# Side-chain replacements at a modelled nanobody interface

The starting design was a 117-residue nanobody directed against a glutathione-specific gamma-glutamylcyclotransferase from Hyphomicrobiaceae. All structures and outcomes described here were computed, and none was tested experimentally.

Target sequence: MDLWIFGYGSLMWRPGFVFEESSRALLEGAHRELCCYSFIHRGTKSVPGLVLGLDKGGQCEGMAFRVPRRLDLDTRHYLKRRENMNNVYTAVKRPVKLLDGSGRTVLALSFLMGRHHRQYTGLLPLETQASIVRRSVGRAGPNIDYVVNTVQHLRRLGVHDARLEPLMAMLGHSVTKDCMLGGECAPARKGPAFDVARPLG

Starting nanobody: QVQLQESGGGLVQAGGSLRLSCKASGITVDDLATTWYRQAPGKERELVALIIGGNPIYTVDSVKGRFTISRDNVQNTVYLEMNNLKPEDTAVYYCNAKSLVTGGLYWGQGTQVTVSS

Predicted starting complex, target first:
Amino acid sequence: MDLWIFGYGSLMWRPGFVFEESSRALLEGAHRELCCYSFIHRGTKSVPGLVLGLDKGGQCEGMAFRVPRRLDLDTRHYLKRRENMNNVYTAVKRPVKLLDGSGRTVLALSFLMGRHHRQYTGLLPLETQASIVRRSVGRAGPNIDYVVNTVQHLRRLGVHDARLEPLMAMLGHSVTKDCMLGGECAPARKGPAFDVARPLG
Amino acid sequence: QVQLQESGGGLVQAGGSLRLSCKASGITVDDLATTWYRQAPGKERELVALIIGGNPIYTVDSVKGRFTISRDNVQNTVYLEMNNLKPEDTAVYYCNAKSLVTGGLYWGQGTQVTVSS
């Protein structure tokens, strides 16, 4: 059987592996959340940032990718280096429903947040997440730039995340009409300097 | 093993002050993400303040300017200094810590703060 991969973050727009088929997909039992401390790329050890994880509960609309059998092992090794180098996430196969009209459910390799890992934040209130995101800066730049770019990519894919959208409103980054019309967001953000999103998810 | 001991609660008149203490044993407070929560009767538990190592990260808006989270490495203790207390601050206050080394999660037993008008 071919390998299926489920992406909930940067894998959705930058998979970085060869695939033969992709589709919007729904994973039940976990949701996208800023539940992972970032000590290097979007924060420091003393002033950590937040990055995405897939936390228990709810559901997540993401992307599923079918990888040809001959590339299975290489793709798993790539994903381990990209998504799980510090064992922050647990790689598991989960059923995901393809949202392509086919009615198919596939077992997709998914990376769930390790809830006992030192980088797991627990469920932080949105106001706490906003405070962390505003102040944290790492080697890849400000944490707020990571969050804004992530949400803009999700919006372009037609995904309006139930947690990240209210967080964006708190951060003062409402979707403009230009962004909603499928263009690049206007550079109207006046908070901390921002750059393109980090590729790490 | 790792233990958290809260102290400093009690009854105080509105406008008064209290200092809550969360003394850690078995781990240094510099290795912790330490949170004060509070829960008033009939309400959900609310995050009040967060400190990571020696850096205050967040204080909820309803207490901003009145409450200060800090740590003392010599006493190995995280404090919540509460000034200009209001009846709305009445709650059980809990210290929670997450080890940034092991991932362990620890709770204190809670301490009652009652603010009379």
């Amino acid at each position: 059987m071919d390998l299926w991969i489920f992406g909930y973050g940067s894998l959705m727009w930058r998979p970085g592996f060869v695939f033969e088929e992709s589709s919007r997909a729904l994973l039940e039992g976990a949701h996208r959340e800023l539940c992972c401390y970032s000590f290097i790329h979007r924060g420091t050890k003393s002033v950590p940032g937040l990055v995405l994880g897939l936390d228990k509960g709810g559901q997540c609309e993401g992307m599923a990718f079918r990888v040809p059998r001959r590339l299975d092992l290489d793709t798993r090794h790539y994903l381990k280096r990209r998504e799980n180098m510090n064992n922050v996430y647990t790689a598991v196969k989960r059923p995901v429903k393809l949202l392509d009209g086919s009615g198919r459910t596939v077992l997709a390799l998914s990376f769930l947040m390790g809830r006992h890992h030192r980088q797991y934040t627990g469920l932080l209130p949105l106001e706490t997440q906003a405070s962390i995101v505003r102040r944290s800066v790492g080697r890849a730049g400000p944490n707020i730039d990571y969050v804004v770019n992530t949400v803009q990519h999700l919006r372009r894919l037609g995904v309006h995340d139930a947690r990240l959208e209210p967080l964006m409103a708190m951060l003062g980054h409402s979707v403009t009409k230009d962004c909603m019309l499928g263009g690049e967001c206007a550079p109207a953000r006046k908070g901390p300097a921002f750059d393109v999103a980090r590729p790490l998810g | 093993q790792v233990q958290l001991q809260e102290s400093g609660g009690g009854l105080v008149q509105a406008g008064g002050s209290l200092r809550l203490s969360c003394k850690a044993s078995g781990i240094t407070v510099d290795d912790l993400a330490t949170t004060w929560y509070r829960q008033a009767p009939g309400k959900e538990r609310e995050l009040v303040a967060l400190i990571i190592g020696g850096n205050p990260i967040y204080t909820v808006d309803s207490v901003k300017g009145r409450f200060t989270i800090s740590r003392d490495n010599v006493q190995n203790t995280v404090y919540l200094e509460m000034n200009n207390l209001k009846p709305e601050d009445t709650a059980v206050y809990y210290c929670n810590a997450k080890s940034l080394v092991t991932g362990g999660l620890y709770w204190g037993q809670g301490t009652q703060v009652t603010v009379s008008s």

Residues are numbered sequentially along each chain, without an antibody numbering scheme. The nanobody's CDR2 loop lay against a target helix bearing Glu127, Thr128, Ser131, Ile132 and Arg135, and also reached target Tyr37, Ser46 and Pro48. CDR3 met Tyr37 and the target loop around Arg118, while framework Leu47 rested on target Pro125.

Each round modified the incumbent, the best design up to that point. Replaced residues always belong to the binder, and the partners named for them belong to the target.

## Round 1

Isoleucine 57 was changed to tyrosine, tyrosine 58 to arginine and leucine 105 to asparagine. Ile57 had packed against Ile132 and made a backbone hydrogen bond to Ser131. Tyr58 had covered Glu127, Thr128 and Ser131, whereas Leu105 had no lasting contact.

Predicted affinity was far higher, and the variant became the incumbent. Tyr57 lay across Ser131, Ile132 and Arg135, and the Arg58 backbone hydrogen-bonded to Thr128 and Ser131. Asn105 remained unengaged, and binder Lys98 stopped packing against Tyr120. A better fit along the helix probably explained the gain, although no replacement was isolated.

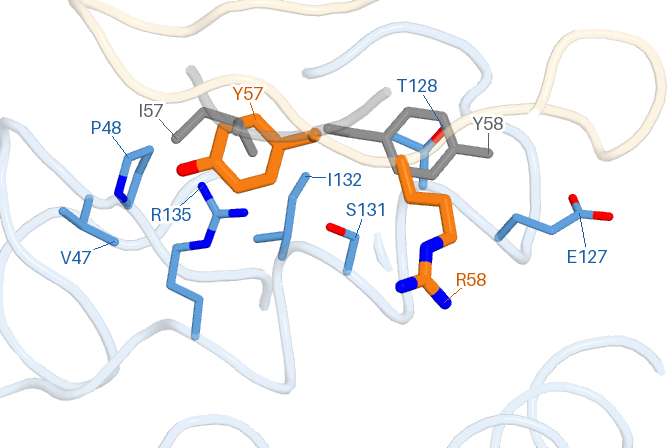
Isoleucine 57 to tyrosine and tyrosine 58 to arginine beside target Thr128, Ser131, Ile132 and Arg135, with old side chains in gray, new ones in orange and target residues in blue. These views use one predicted model apiece and draw its polar contacts as dashes; the discussion ignores those that don't recur across predictions.

## Round 2

Isoleucine 52 to leucine was combined with tyrosine 57 to arginine and threonine 59 to glycine. Ile52 had rested on Tyr37 and Pro48, Tyr57 had lain on the helix, and Thr59 had grazed Glu127 and Thr128.

The variant ranked far lower and could not be placed reliably. Arginine at 57 may have been repelled by target Arg135, and glycine may have loosened CDR2.

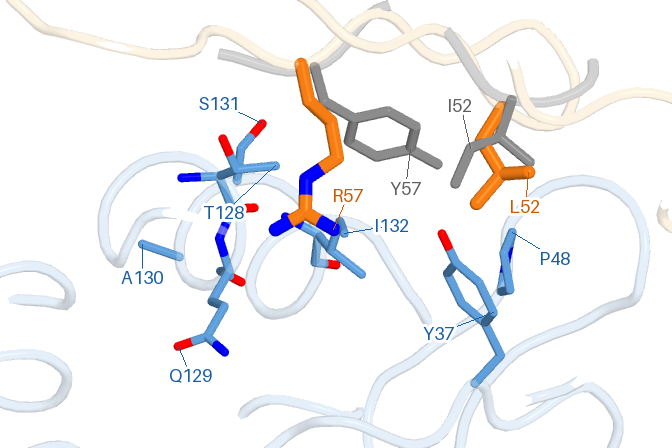
Tyrosine 57 to arginine and isoleucine 52 to leucine, overlaid on the incumbent's pose near target Tyr37, Pro48 and Ile132.

## Round 3

The replacements were leucine 50 to phenylalanine, arginine 58 to glutamine and leucine 100 to arginine. Leu50 had brushed Leu124, Thr128 and Ile132, and the Arg58 backbone had bonded to the helix. Leu100 had packed against Tyr37 and Phe39, its backbone bonded to Arg118.

Together they were predicted to impair binding severely, and no dependable pose emerged. Placing a charge between an aromatic patch and target Arg118 was one plausible cost.

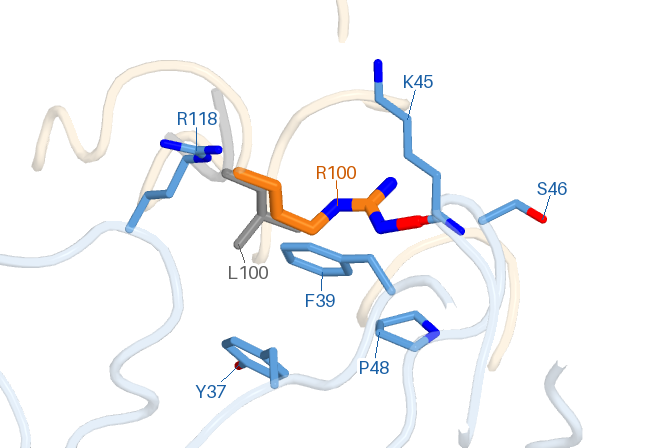
Leucine 100 to arginine near target Tyr37, Phe39 and Arg118.

## Round 4

This round changed asparagine 55 to tyrosine, leucine 100 to phenylalanine and glycine 103 to alanine. Asn55 had hydrogen-bonded to the Ser46 backbone, Leu100 had occupied the aromatic patch, and Gly103 had skimmed His116 and Arg118.

Predicted affinity was much lower. Phe100 retained leucine's contacts and Ala103 packed against Arg118, but Tyr55 exchanged the Ser46 bond for packing against Val47 and Arg135. Binder Pro56 also lost its backbone bond to Arg135. The added packing apparently did not compensate for these polar losses.

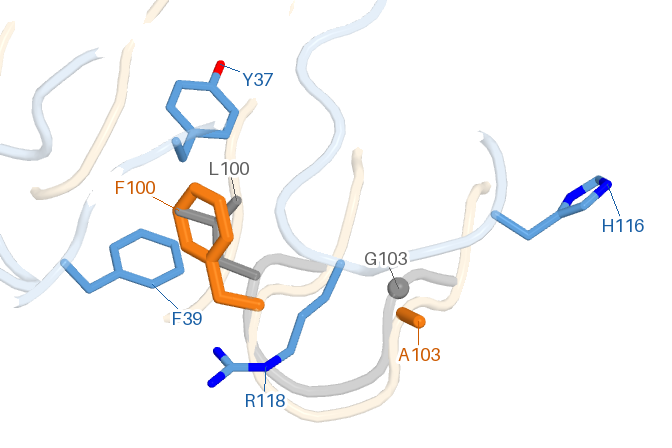
Leucine 100 to phenylalanine and glycine 103 to alanine beside target Tyr37, Phe39, His116 and Arg118.

## Round 5

Asparagine 55 to glutamate accompanied two reversions, tyrosine 57 to isoleucine and arginine 58 to tyrosine. The outgoing residues had engaged the Ser46 backbone and the helix.

This design ranked far below the incumbent. Ile57 and Tyr58 resumed their original contacts, with an added backbone bond from Ile57 to Arg135. Glu55 merely rested against Ser46, perhaps because a carboxylate cannot donate a hydrogen bond as asparagine can. The reversions may also have undone the earlier gain.

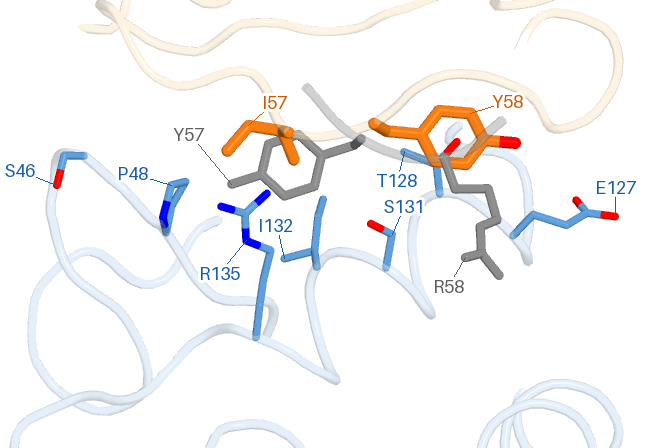
Tyrosine 57 to isoleucine and arginine 58 to tyrosine against target Glu127, Thr128, Ser131, Ile132 and Arg135.

## Round 6

Leucine 50 was changed to valine, arginine 58 to aspartate and lysine 98 to arginine. Leu50 had been marginal, and the Arg58 backbone had bonded to Thr128 and Ser131. Lys98 had packed against Arg118 and bonded to the backbones of His117 and Tyr120.

The combination was predicted to improve binding and became the incumbent. Asp58 kept the helix bonds, added a backbone-to-backbone bond with Thr128 and packed against Ser131. Arg98 lay against Tyr120 without lysine's hydrogen bonds, and Val50 only grazed Thr128. Since both charges were accommodated at 58, close backbone approach probably mattered more than charge, though the gain could not be assigned to one replacement.

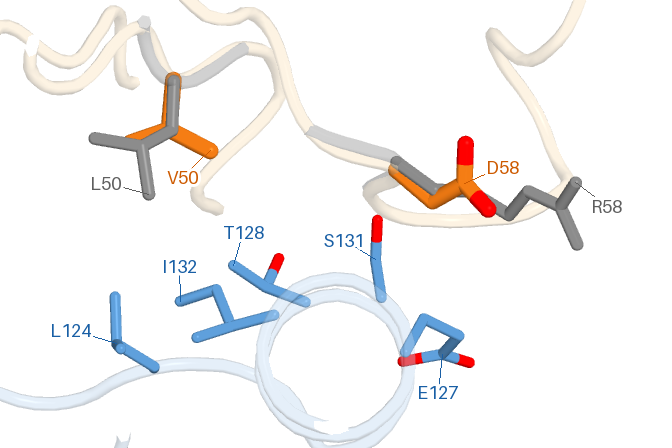
Arginine 58 to aspartate and leucine 50 to valine near target Leu124, Thr128 and Ser131.

## Round 7

Tyrosine 57 to phenylalanine was tested with aspartate 58 to glutamine and leucine 100 to valine. The first two positions had held the helix, and Leu100 had contacted Tyr37 and Arg118.

Predicted affinity was far lower, with no trustworthy pose. The replacements were chemically modest, but they disturbed both binding loops at once, and the shorter valine may have fallen short of Tyr37.

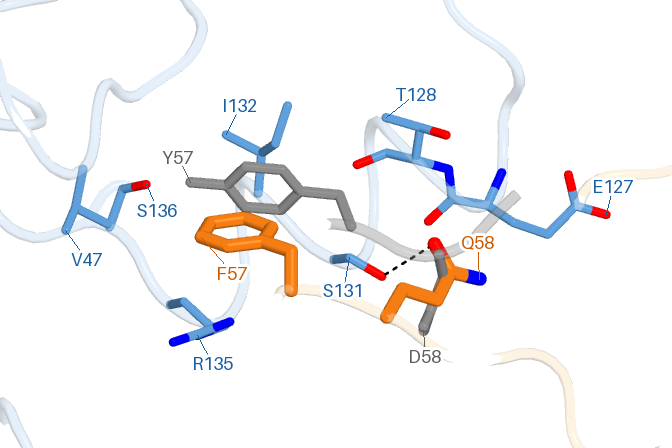
Tyrosine 57 to phenylalanine and aspartate 58 to glutamine beside target Thr128, Ser131, Ile132 and Arg135.

## Round 8

Threonine 59 was changed to histidine, leucine 100 to tyrosine and threonine 102 to asparagine. The threonines had lightly touched the helix and the Arg118 loop, respectively, while Leu100 had engaged Tyr37 and Arg118.

The variant ranked much lower. Tyr100 packed against Phe39 but lost both of leucine's contacts, His59 made no lasting contact, and Asn102 grazed His116. Binder Pro56 lost its Arg135 bond, and Asp58 traded some backbone bonding for a side-chain bond to Ser131 and packing against Glu127. The whole nanobody seemed to have shifted.

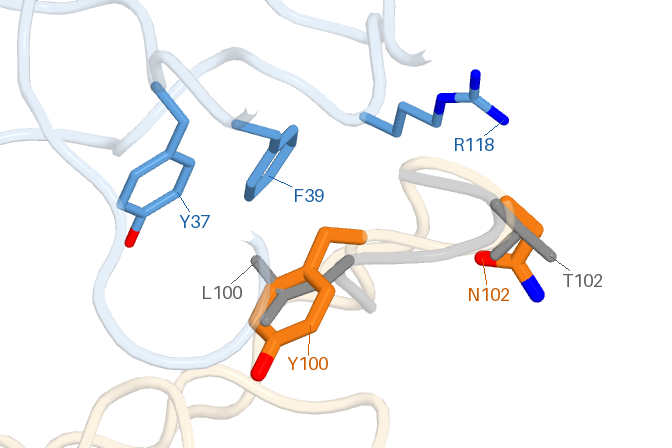
Leucine 100 to tyrosine and threonine 102 to asparagine near target Tyr37, Phe39 and Arg118.

## Round 9

The replacements were tyrosine 57 to glutamate, arginine 98 to serine and glycine 103 to phenylalanine. Tyr57 had covered the helix, Arg98 had rested on Tyr120, and Gly103 had skirted His116, His117 and Arg118.

Binding was predicted to be greatly impaired, and the pose was uncertain. Two broad packing surfaces had been removed, and phenylalanine may have crowded the target loop.

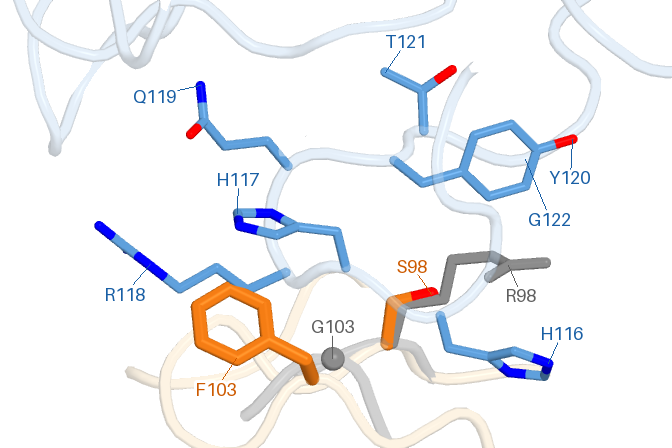
Glycine 103 to phenylalanine and arginine 98 to serine, overlaid on the incumbent's pose near target His116, Arg118 and Tyr120.

## Round 10

Alanine 33 to valine, in CDR1, joined valine 50 to threonine and proline 56 to glutamine. Ala33 had grazed Tyr37, Val50 had grazed Thr128, and the Pro56 backbone had bonded to Arg135.

This variant ranked far lower and lacked a reliable placement. Proline restricts backbone rotation, so its removal may have let CDR2 drift from its bonding geometry.

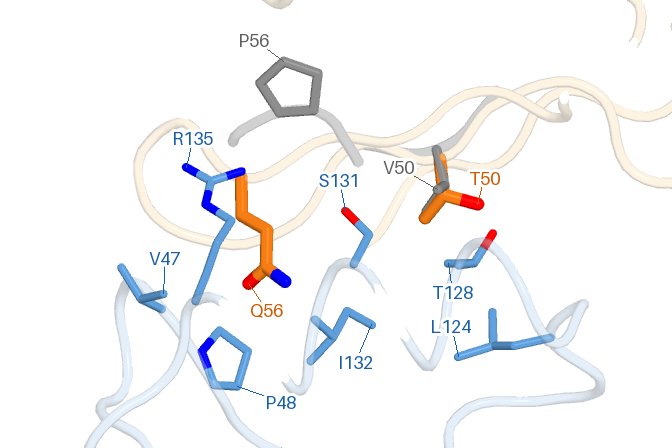
Proline 56 to glutamine and valine 50 to threonine, overlaid on the incumbent's pose near target Thr128, Ile132 and Arg135.

## Round 11

Tyrosine 57 to isoleucine, aspartate 58 to tyrosine and arginine 98 to lysine restored three starting residues. Those removed had contacted the helix and Tyr120.

Predicted affinity fell sharply, and the binder had no well-defined pose. Only Val50 and Asn105 now distinguished it from the start, suggesting that those two could not sustain the gains alone.

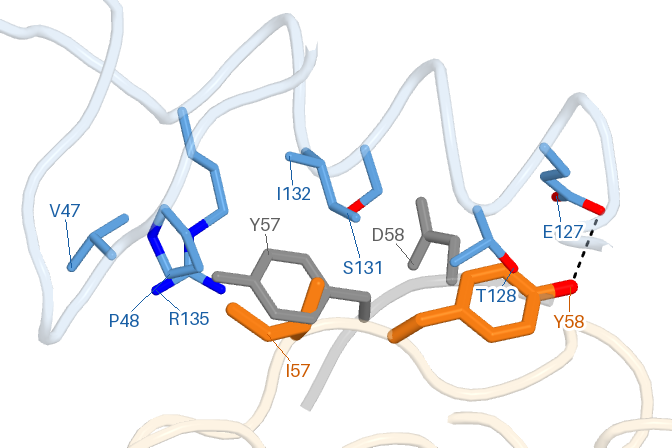
Tyrosine 57 to isoleucine and aspartate 58 to tyrosine beside target Thr128, Ser131, Ile132 and Arg135.

## Round 12

Asparagine 55 and leucine 100 were each changed to glutamine, and threonine 102 to glutamate. In the incumbent, Asn55 had bonded to both the Ser46 backbone and Arg135. Leu100 had engaged Tyr37 and Arg118, and Thr102 had been peripheral.

The design ranked lower, though not drastically. Gln55 lost its hydrogen bonds, Gln100 kept the backbone bond but packed against Phe39 instead of Tyr37, and Glu102 only brushed Arg118. The extra methylene at 55 may have carried the amide beyond its partners.

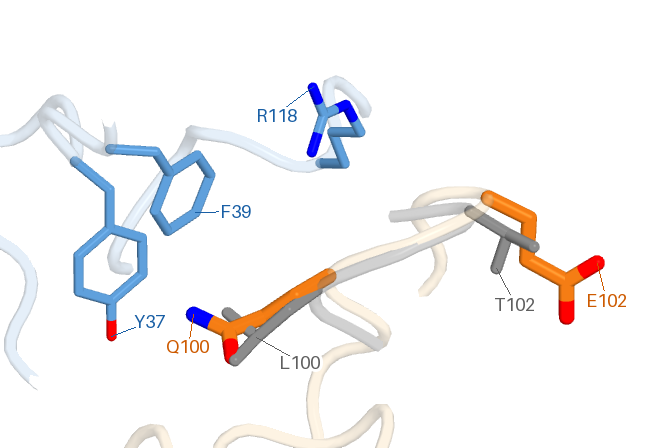
Leucine 100 to glutamine and threonine 102 to glutamate near target Tyr37, Phe39 and Arg118.

## Round 13

This round changed asparagine 55 to glutamate, proline 56 to valine and arginine 98 to threonine. The first two had bonded to Arg135, Asn55 also to Ser46, and Arg98 had lain against Tyr120.

Predicted affinity was much lower, and no credible pose was found. The CDR2 turn may have lost its shape, while threonine was probably too short to reach Tyr120.

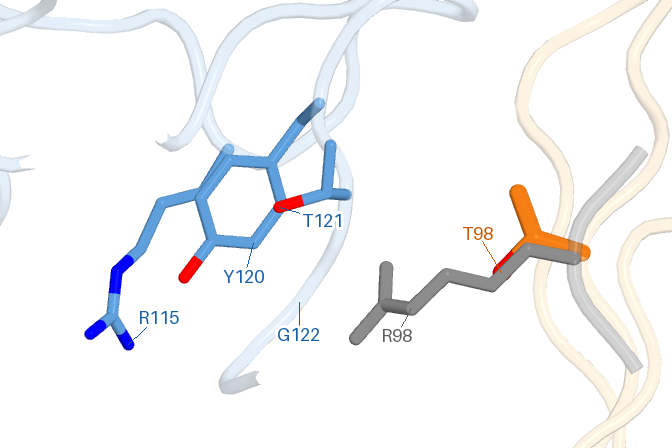
Arginine 98 to threonine, overlaid on the incumbent's pose near target Arg115 and Tyr120.

## Round 14

Threonine 59 to alanine was combined with valine 101 to tyrosine and glycine 103 to lysine. All three had made only glancing contact, Thr59 with the helix and the others with the Arg118 loop.

The set was predicted to impair binding greatly. The new residues stayed peripheral, and binder Asp58 lost its backbone-to-backbone bond with Thr128. Lysine beside a basic loop may have been unfavorable, but the contacts did not explain so large a loss.

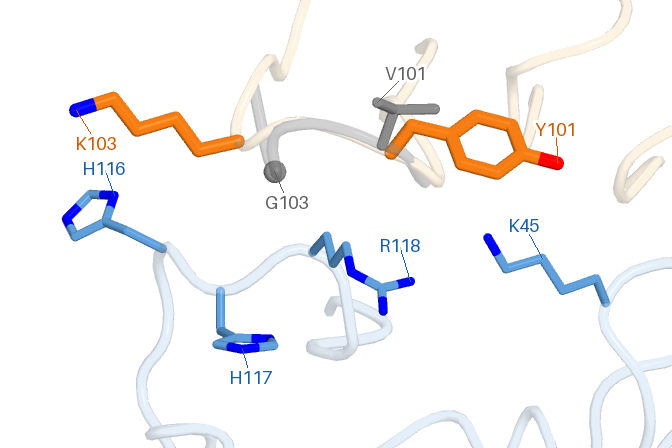
Glycine 103 to lysine and valine 101 to tyrosine near target Lys45, His116 and Arg118.

## Round 15

Asparagine 55 was changed to glutamate, tyrosine 57 to isoleucine and arginine 98 to lysine. The outgoing residues had contacted Ser46, the helix and Tyr120.

The variant ranked far lower, with an unresolved pose. Asp58 was retained, so it apparently could not hold the interface without these other positions.

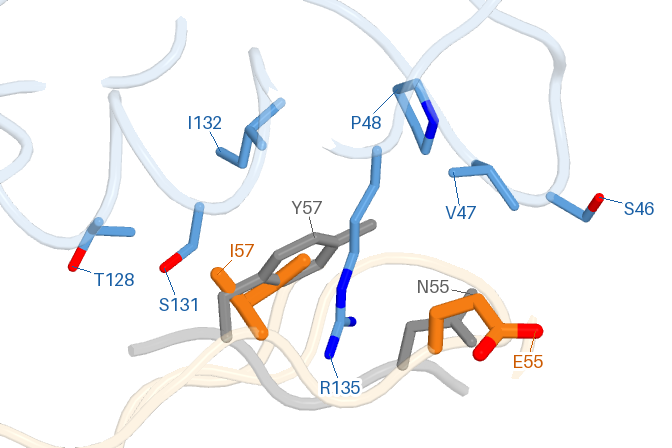
Tyrosine 57 to isoleucine and asparagine 55 to glutamate near target Ser46, Ile132 and Arg135.

## Round 16

The replacements were isoleucine 52 to leucine, asparagine 55 to histidine and serine 99 to arginine. Ile52 had nestled among Tyr37, Pro48 and Ile132, Asn55 had bridged Ser46 and Arg135, and Ser99 had grazed Arg118.

Predicted affinity was again far lower, and the placement was unreliable. Altered branching at 52, a ring at 55 or repulsion from target Arg118 could each have contributed.

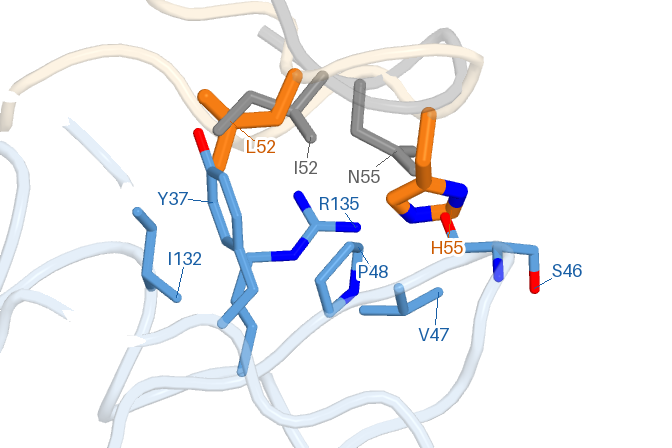
Isoleucine 52 to leucine and asparagine 55 to histidine near target Tyr37, Ser46, Pro48 and Arg135.

## What the predictions favored

The best design came from round 6. It carried Val50, Tyr57, Asp58, Arg98 and Asn105, ranked far higher than the start and had a confidently modelled interface.

Final nanobody: QVQLQESGGGLVQAGGSLRLSCKASGITVDDLATTWYRQAPGKERELVAVIIGGNPYDTVDSVKGRFTISRDNVQNTVYLEMNNLKPEDTAVYYCNARSLVTGGNYWGQGTQVTVSS

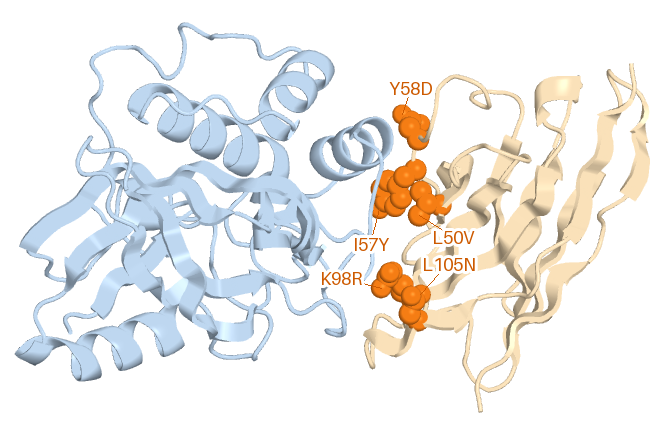
The final complex, with the target in pale blue, the binder in pale orange and side chains that differ from the start as orange spheres.

Because replacements always came in groups, the preferences at individual positions remained inferences. CDR2 carried most of the interface. The predictions favored a branched hydrophobe, Ile52, among target Tyr37, Pro48 and Ile132, and a short amide, Asn55, between Ser46 and Arg135. They also favored a rigid Pro56, the broad ring of Tyr57 along the helix, and a residue at 58, best represented by aspartate, that let the backbone bond to Thr128 and Ser131. Elsewhere, the favored design had a long Arg98 against Tyr120, an aliphatic Leu100 against Tyr37 with its backbone bonded to Arg118, and framework Leu47 on Pro125. Binder Asp61 lay close to the like-charged target Glu127, a possible liability that was never varied.

The predictions disfavored combinations that lengthened residue 55, removed Pro56 or Tyr57, replaced Leu100, or added bulk or positive charge beside the target's Arg118 loop.